Mutating a nanobody against an Acetobacteraceae anti-sigma factor antagonist

Target, an anti-sigma factor antagonist from Acetobacteraceae: MDLAFETLPSGALCIALTGRLDITGASAVELRFTALAAGHKAVVVDMDGVEFMASMGLRLLVMAARAANSKGGRLVLWRPRPVVADVITTSGLDALLPMVTELSEAESRVQA

Starting nanobody (both chains are numbered sequentially, with no antibody scheme): QVQLVESGGGSVQAGGSLRLSCAASGNIFSIFTMGWFRQGPGKEREGVASISIDAGRTYYTDSVKGRFTISQDNAKNTIYLQMNSLKPEDTAMYFCAGSDDINSPILSPGDDYYWGRGTQVTVSS

The predicted pose of the binder on its target:
């Protein structure tokens, strides 16, 4: 599991995750991911590179969203694959972890 | 180091109501489900109600459905159990429980939960 980030022209932070969000993958990025999410008011998480997500990956995303929200920020998931999106929907977490397919929509949601 | 502190227990006549509170403190950032268990005299501890903190999904054991309501105030890190139409059979020590398992309801007893010390509810005829 790899983590990269950049500031978008809109000012939003884009965090790109690549690999598997299993126990090992989630642990490898947990501290950096949570710190970035809590430290910015507008966070877009690019999920296109996430092949698979287990319960520890879901836990990571929830904790990051909680951290961002507690500081008045917003976090949106951009382009999660169907297998990942299904985990979030089945868990009833769509409101906490909004998912979009278009970057422009992701930017609009985190800047509102 | 999670602390759970129950309050609101007491004695009430059958048909009456009580509201239990459970305040969570300490390292609570990783708690995903909270709920209530009860243990009557000579009985095993049984699940009563639970709530998924982020999803808001609730579970109730059959014997309390329609009479008990679990709710939460996330700003205070507190859950509540509104107990209406109380029966003598509801007499028990009521325990607050918390789980760090994002996918599991806490209606079944388990050793992995965080537990409060309990609050006594006594319902007289």
């Amino acid at each position: 599991m790899d983590l990269a980030f950049e500031t978008l022209p809109s000012g939003a932070l884009c965090i790109a995750l690549t690999g598997r969000l299993d126990i090992t993958g989630a642990s490898a990025v947990e501290l950096r991911f949570t710190a970035l999410a809590a430290g910015h008011k507008a966070v877009v998480v690019d999920m296109d590179g996430v092949e698979f997500m287990a319960s520890m990956g879901l836990r990571l995303l929830v904790m990051a969203a909680r951290a961002a929200n507690s500081k008045g920020g917003r976090l949106v998931l951009w382009r999660p694959r169907p297998v990942v999106a299904d985990v979030i929907t089945t868990s009833g977490l769509d409101a906490l972890l909004p998912m979009v397919t278009e970057l422009s929509e992701a930017e609009s949601r985190v800047q509102a | 180091q999670v602390q759970l502190v129950e309050s609101g227990g007491g004695s009430v006549q059958a048909g009456g109501s009580l509201r239990l509170s459970c305040a969570a403190s300490g390292n609570i950032f990783s708690i995903f489900t909270m709920g209530w268990f009860r243990q009557g005299p000579g009985k095993e501890r049984e699940g009563v109600a639970s709530i998924s903190i982020d999803a808001g999904r609730t579970y109730y054991t059959d014997s309390v459905k329609g009479r008990f309501t679990i709710s939460q105030d996330n700003a205070k890190n507190t859950i509540y159990l509104q107990m209406n139409s109380l029966k003598p059979e509801d007499t028990a020590m009521y325990f607050c429980a918390g789980s760090d398992d994002i996918n599991s309801p806490i209606l079944s007893p388990g050793d992995d939960y965080y537990w409060g010390r309990g609050t006594q509810v006594t319902v007289s005829s």

Nothing here was measured experimentally; all structures and binding effects are computational predictions.

Round 1. With I53F, predicted engagement of the target fell sharply. The binder's I53, in CDR2, had only grazed target R66, and the variant gave no reliable pose. So faint a contact does not explain the loss, though the larger ring may have disturbed the shape of the loop. The starting design remained the incumbent.

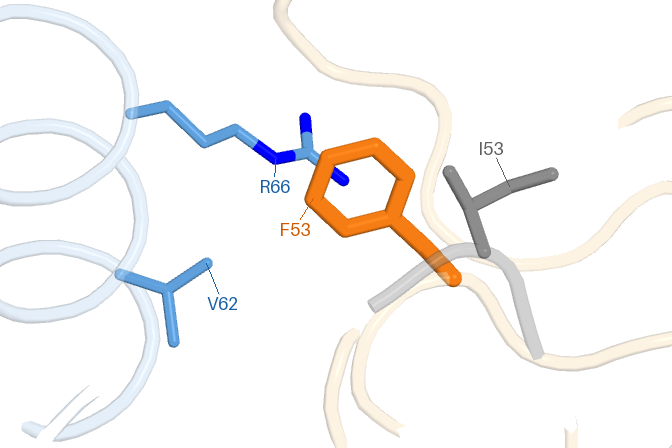
I53F laid onto the earlier pose near target V62 and R66, with the old side chain in gray, the new one in orange and target residues in blue. Throughout, dashed lines are the polar contacts of just the one model drawn; a bond that most other predictions lack is treated as absent in the text.

Round 2. A55G, modelled against the target, showed a large loss in affinity. The CDR2 alanine had rested against G92 in a target loop, and with glycine the complex could not be placed confidently. Removing the methyl group probably cost a close fit and made the binder's backbone more flexible.

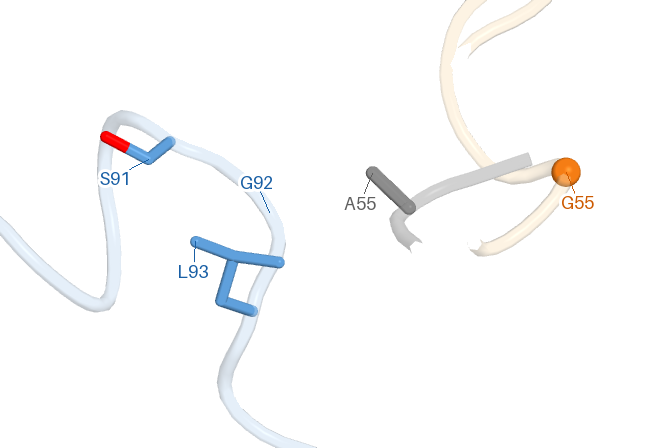
A55G laid onto the earlier pose beside target S91, G92 and L93.

Round 3. The effect of A55L was predicted to be unfavorable for binding, though less so than that of glycine. Again no dependable pose emerged to show what replaced the contact with target G92. Taken together, the two substitutions suggest room for a methyl group here but little more, so alanine stayed.

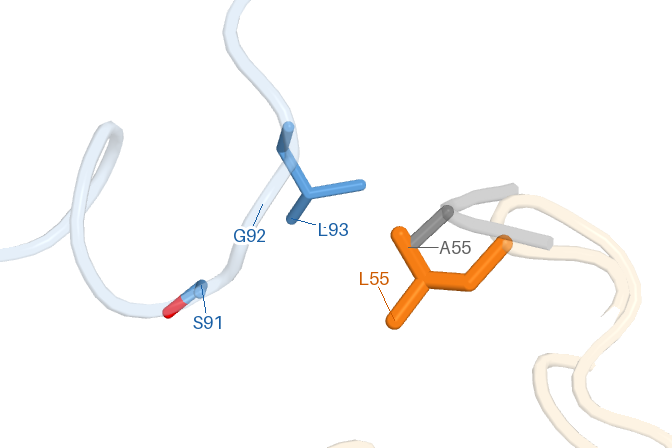
A55L beside target S91, G92 and L93.

Round 4. F32L/I53V fell far short of the incumbent in predicted binding. The binder's F32, in CDR1, had lain across R59, V62, M63 and R66 of a target helix, whereas I53 hardly reached R66. The variant's pose was uncertain. Losing that broad aromatic face is a plausible cause, but the two mutations were not tested separately.

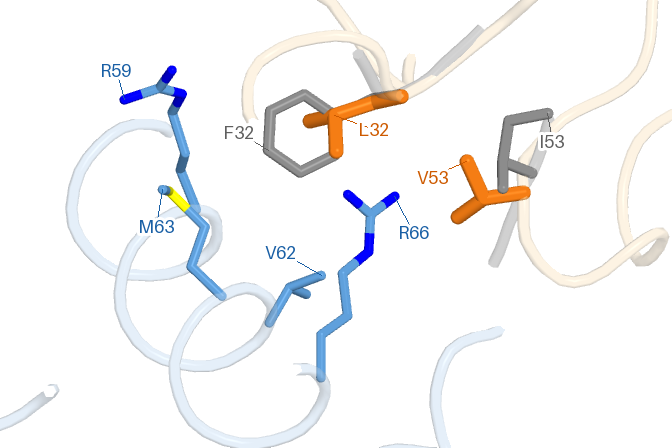
F32L/I53V laid onto the earlier pose, with target R59, V62, M63 and R66.

Round 5. Relative to the incumbent, D54E lowered predicted affinity. The CDR2 aspartate had formed a salt bridge with target R66 while sitting against V62 and L96. Glutamate preserved the charge, yet gave no trustworthy pose. Its extra methylene may have made the carboxylate harder to seat beside those hydrophobic residues.

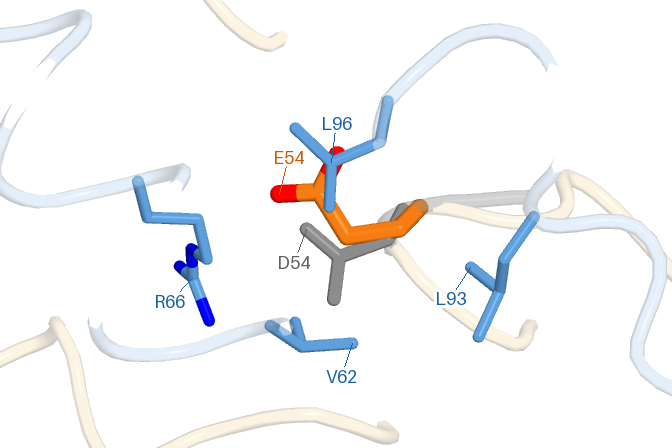
D54E among target V62, R66, L93 and L96.

Round 6. Modelled engagement dropped steeply with D54G, and no convincing pose was found. Glycine can supply neither the salt bridge to target R66 nor the side-chain packing against V62 and L96. Since glutamate had done less harm, both the charge and the side chain's dimensions probably mattered. The starting design was still the incumbent.

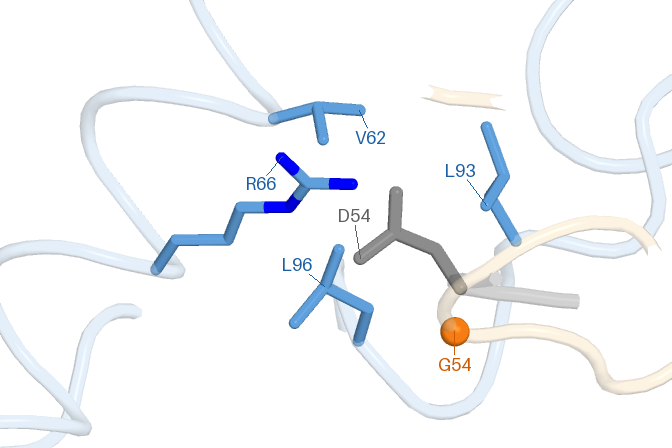
D54G laid onto the earlier pose, with target V62, R66, L93 and L96.

Round 7. S30Y brought a computed gain in affinity. The binder's S30, in CDR1, had made no consistent contact, but tyrosine hydrogen-bonded to target E30 and packed against M63. The longer side chain apparently suited this mixed surface, offering a ring to the methionine and a hydroxyl to the acid. This variant became the incumbent, and Y30 was carried forward.

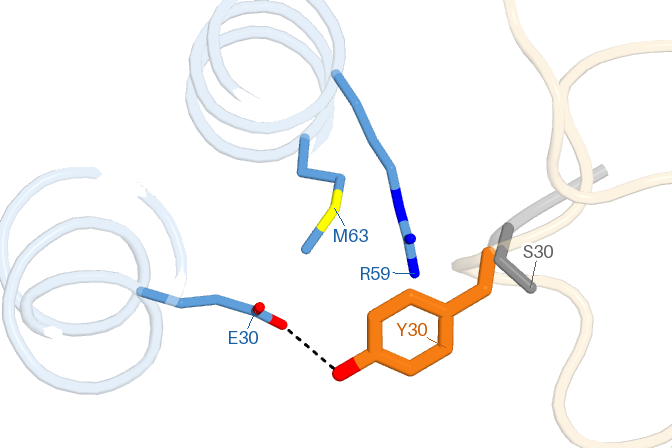
S30Y with target E30, R59 and M63.

Round 8. I28L was roughly neutral for predicted binding. At this CDR1 position, isoleucine and leucine alike only brushed target R66. Exchanging similar hydrophobic side chains at the edge of the interface evidently changed little, and the incumbent kept I28.

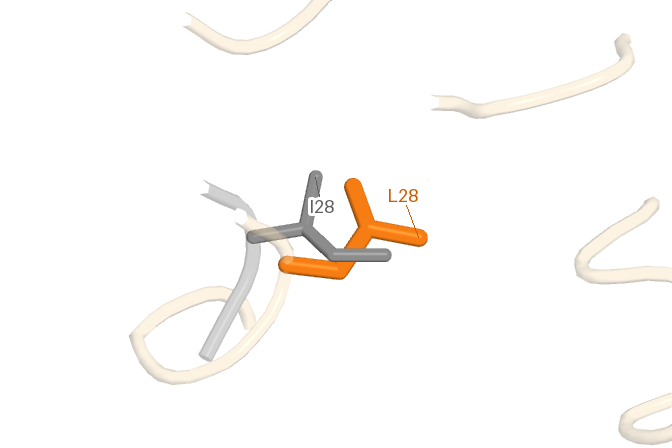
I28L, with no target residue close enough to be drawn.

Round 9. F32W ranked far below the incumbent in the predictions. Phenylalanine's packing on target R59, V62, M63 and R66 gave way to an unresolved pose. Tryptophan is also aromatic, but its larger ring system may not have fitted. Along with the leucine variant in round 4, this suggests a site sensitive to size and shape.

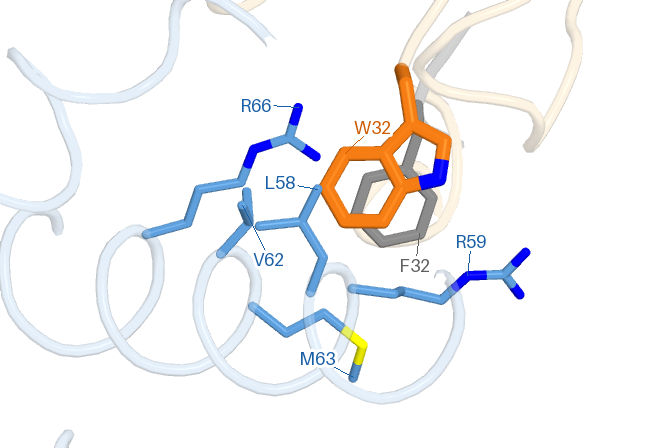
F32W with target L58, R59, V62, M63 and R66.

Round 10. Against the same baseline, F29Y/I31L reduced expected affinity. Both positions are in the binder's CDR1. Y29 still packed on target M63 but lost the backbone hydrogen bond that F29 had made to R66, while L31 kept the one made by I31. A small shift of the loop could account for this, and either mutation might have caused it.

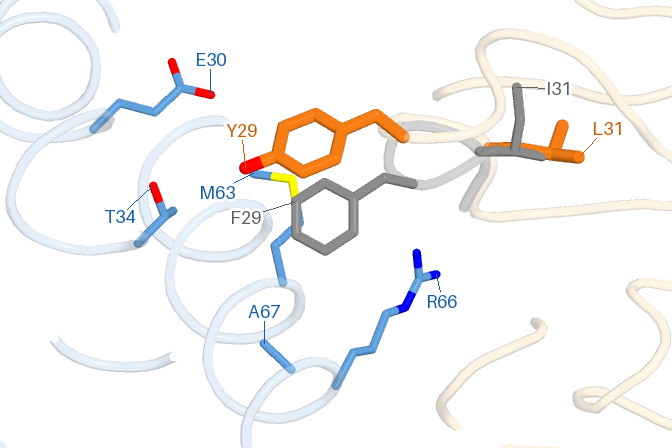
F29Y/I31L with target E30, T34, M63, R66 and A67.

Round 11. Predicted engagement weakened greatly with D54E/R57Y. The binder's E54 retained the salt bridge to target R66 and the contact with L96, but traded packing on V62 for R66 and L93. Y57, also in CDR2, reproduced the arginine's hydrogen bond to the target's T90 backbone and its packing on S91. Binder F29 additionally reached target A67. These contacts do not explain so large a drop, although D54E alone had already been unfavorable in the starting design.

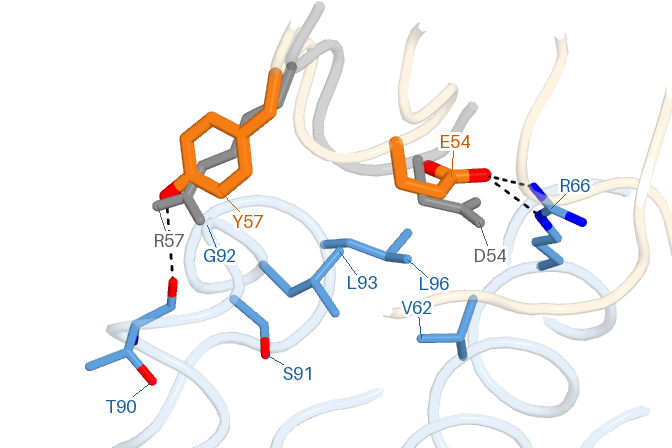
D54E/R57Y with target V62, R66, T90, S91, G92, L93 and L96.

Round 12. D54Q/R57L came out with a large loss in modelled affinity and no reliable pose. Glutamine removed the charge that had paired with target R66, and leucine has no side-chain donor for the backbone of target T90. Either change could have hurt, and their effects cannot be separated.

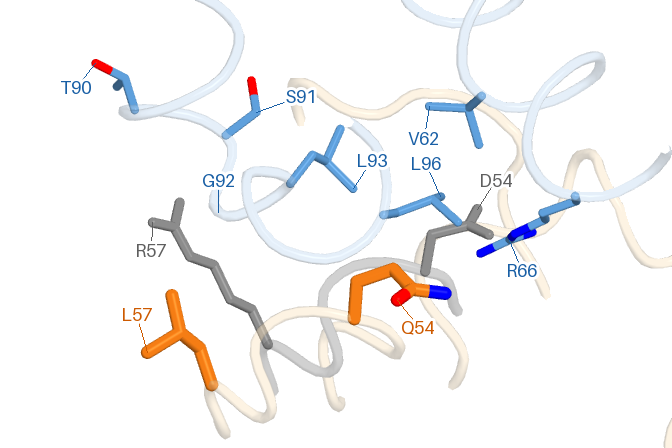
D54Q/R57L with target V62, R66, T90, S91, G92, L93 and L96.

Round 13. I31E/R57Q was computed to be strongly unfavorable for binding. The binder's I31 had made a backbone hydrogen bond to target R66, and R57 had engaged T90 and S91; the variant's placement was uncertain. A charge in place of isoleucine may have unsettled CDR1, or the shorter, neutral glutamine may have served poorly in CDR2. The S30Y design remained the incumbent.

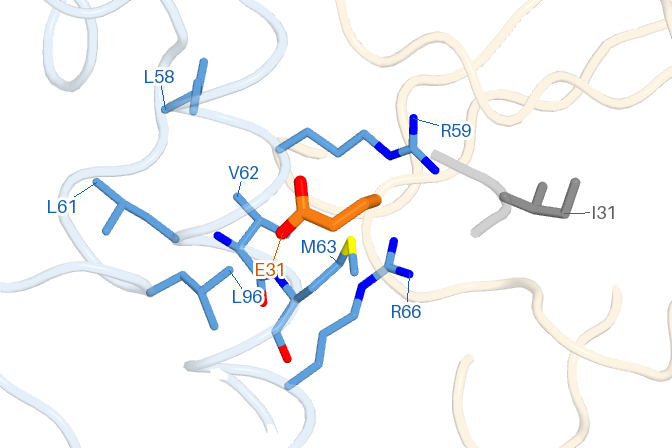
I31E laid onto the earlier pose, with target residues including R59, V62, M63 and R66.

Round 14. N103L outperformed the incumbent in predicted binding. This CDR3 asparagine had hydrogen-bonded to target S55 in the starting design, but in the incumbent it only skimmed S55, L58 and S91. Leucine packed against S55. A nonpolar contact was probably worth more than an amide with no steady partner, and L103 joined Y30 in the new incumbent.

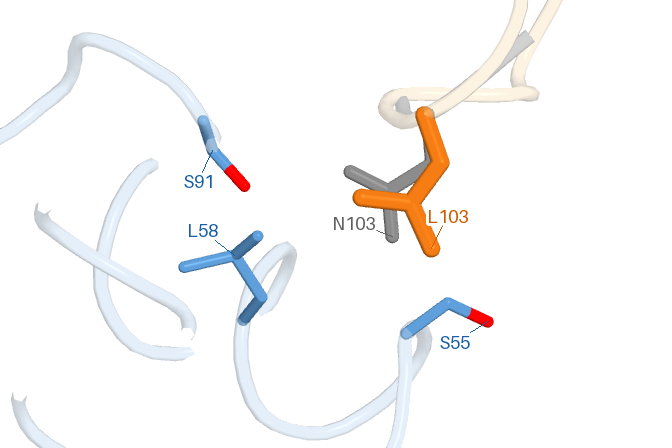
N103L with target S55, L58 and S91.

Round 15. From that baseline, R57K/D101E raised predicted affinity. The binder's K57 kept the hydrogen bond to the target's T90 backbone, though it lost the packing on S91. Position 101, in CDR3, made no consistent contact as either acid, but neighboring I102 gained packing on target S55. A subtle adjustment of CDR3 may have helped, but neither mutation can be credited alone. Both were carried forward.

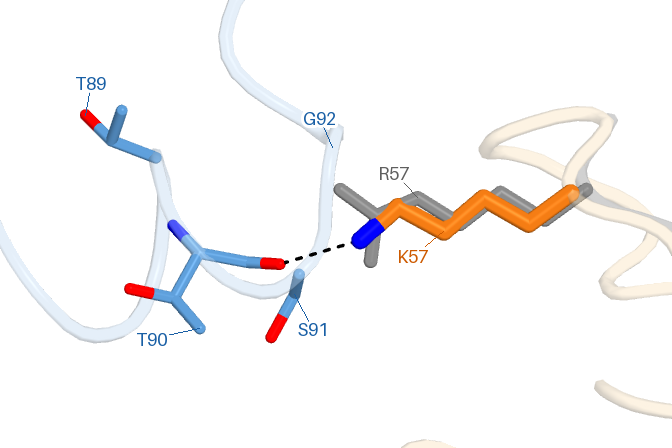
R57K with target T89, T90, S91 and G92.

Round 16. With I102L, predicted engagement fell heavily. The CDR3 leucine still touched target L58, R59 and V62 but no longer S55. Elsewhere in the binder, L103 moved from target S55 to S91, D100 stopped packing on R59, and K57 lost its hydrogen bond to T90. Isoleucine's branch near the backbone may have held an arrangement that leucine could not, and I102 was retained.

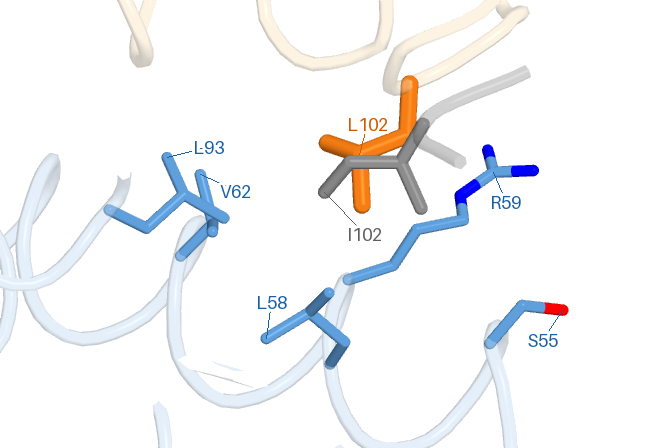
I102L with target S55, L58, R59, V62 and L93.

The best design overall was the round 15 incumbent, S30Y/R57K/D101E/N103L. It had a confidently modelled interface and was predicted to bind far better than the start.

Final sequence: QVQLVESGGGSVQAGGSLRLSCAASGNIFYIFTMGWFRQGPGKEREGVASISIDAGKTYYTDSVKGRFTISQDNAKNTIYLQMNSLKPEDTAMYFCAGSDEILSPILSPGDDYYWGRGTQVTVSS

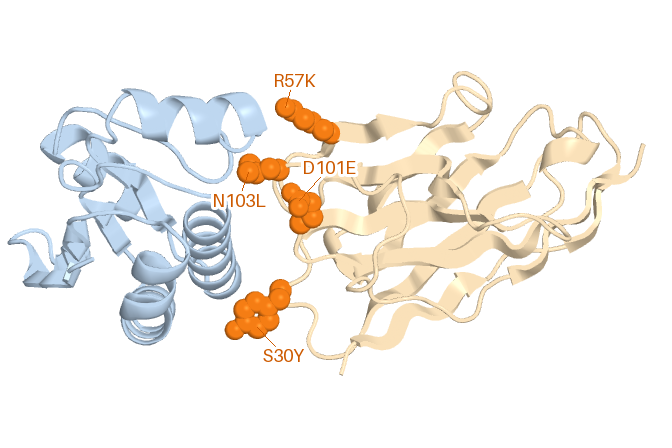
The final complex, with the target in pale blue, the binder in pale orange and the side chains that differ from the start as orange spheres.

For this target, the predictions favor closely fitted hydrophobic side chains along the helix bearing L58, R59, V62 and M63: phenylalanine at binder position 32, isoleucine at 102 and, less certainly, phenylalanine at 29. The target's arginines were met by acids, with binder D54 pairing with R66 and binder D100 with R59, although position 100 was never varied. Backbone hydrogen bonds from binder F29 and I31 further held target R66.

Around that core, the models favor tyrosine at binder position 30 for target E30 and M63, leucine at 103 against target S55, and a small alanine at 55 against target G92 and L93. A positively charged donor at binder position 57 appears to suit the target's T90 backbone, though every change there came with another mutation. The predictions argue against glycine at binder positions 54 and 55, extra bulk at 32, 53 and 55, and even the conservative swaps D54E and I102L.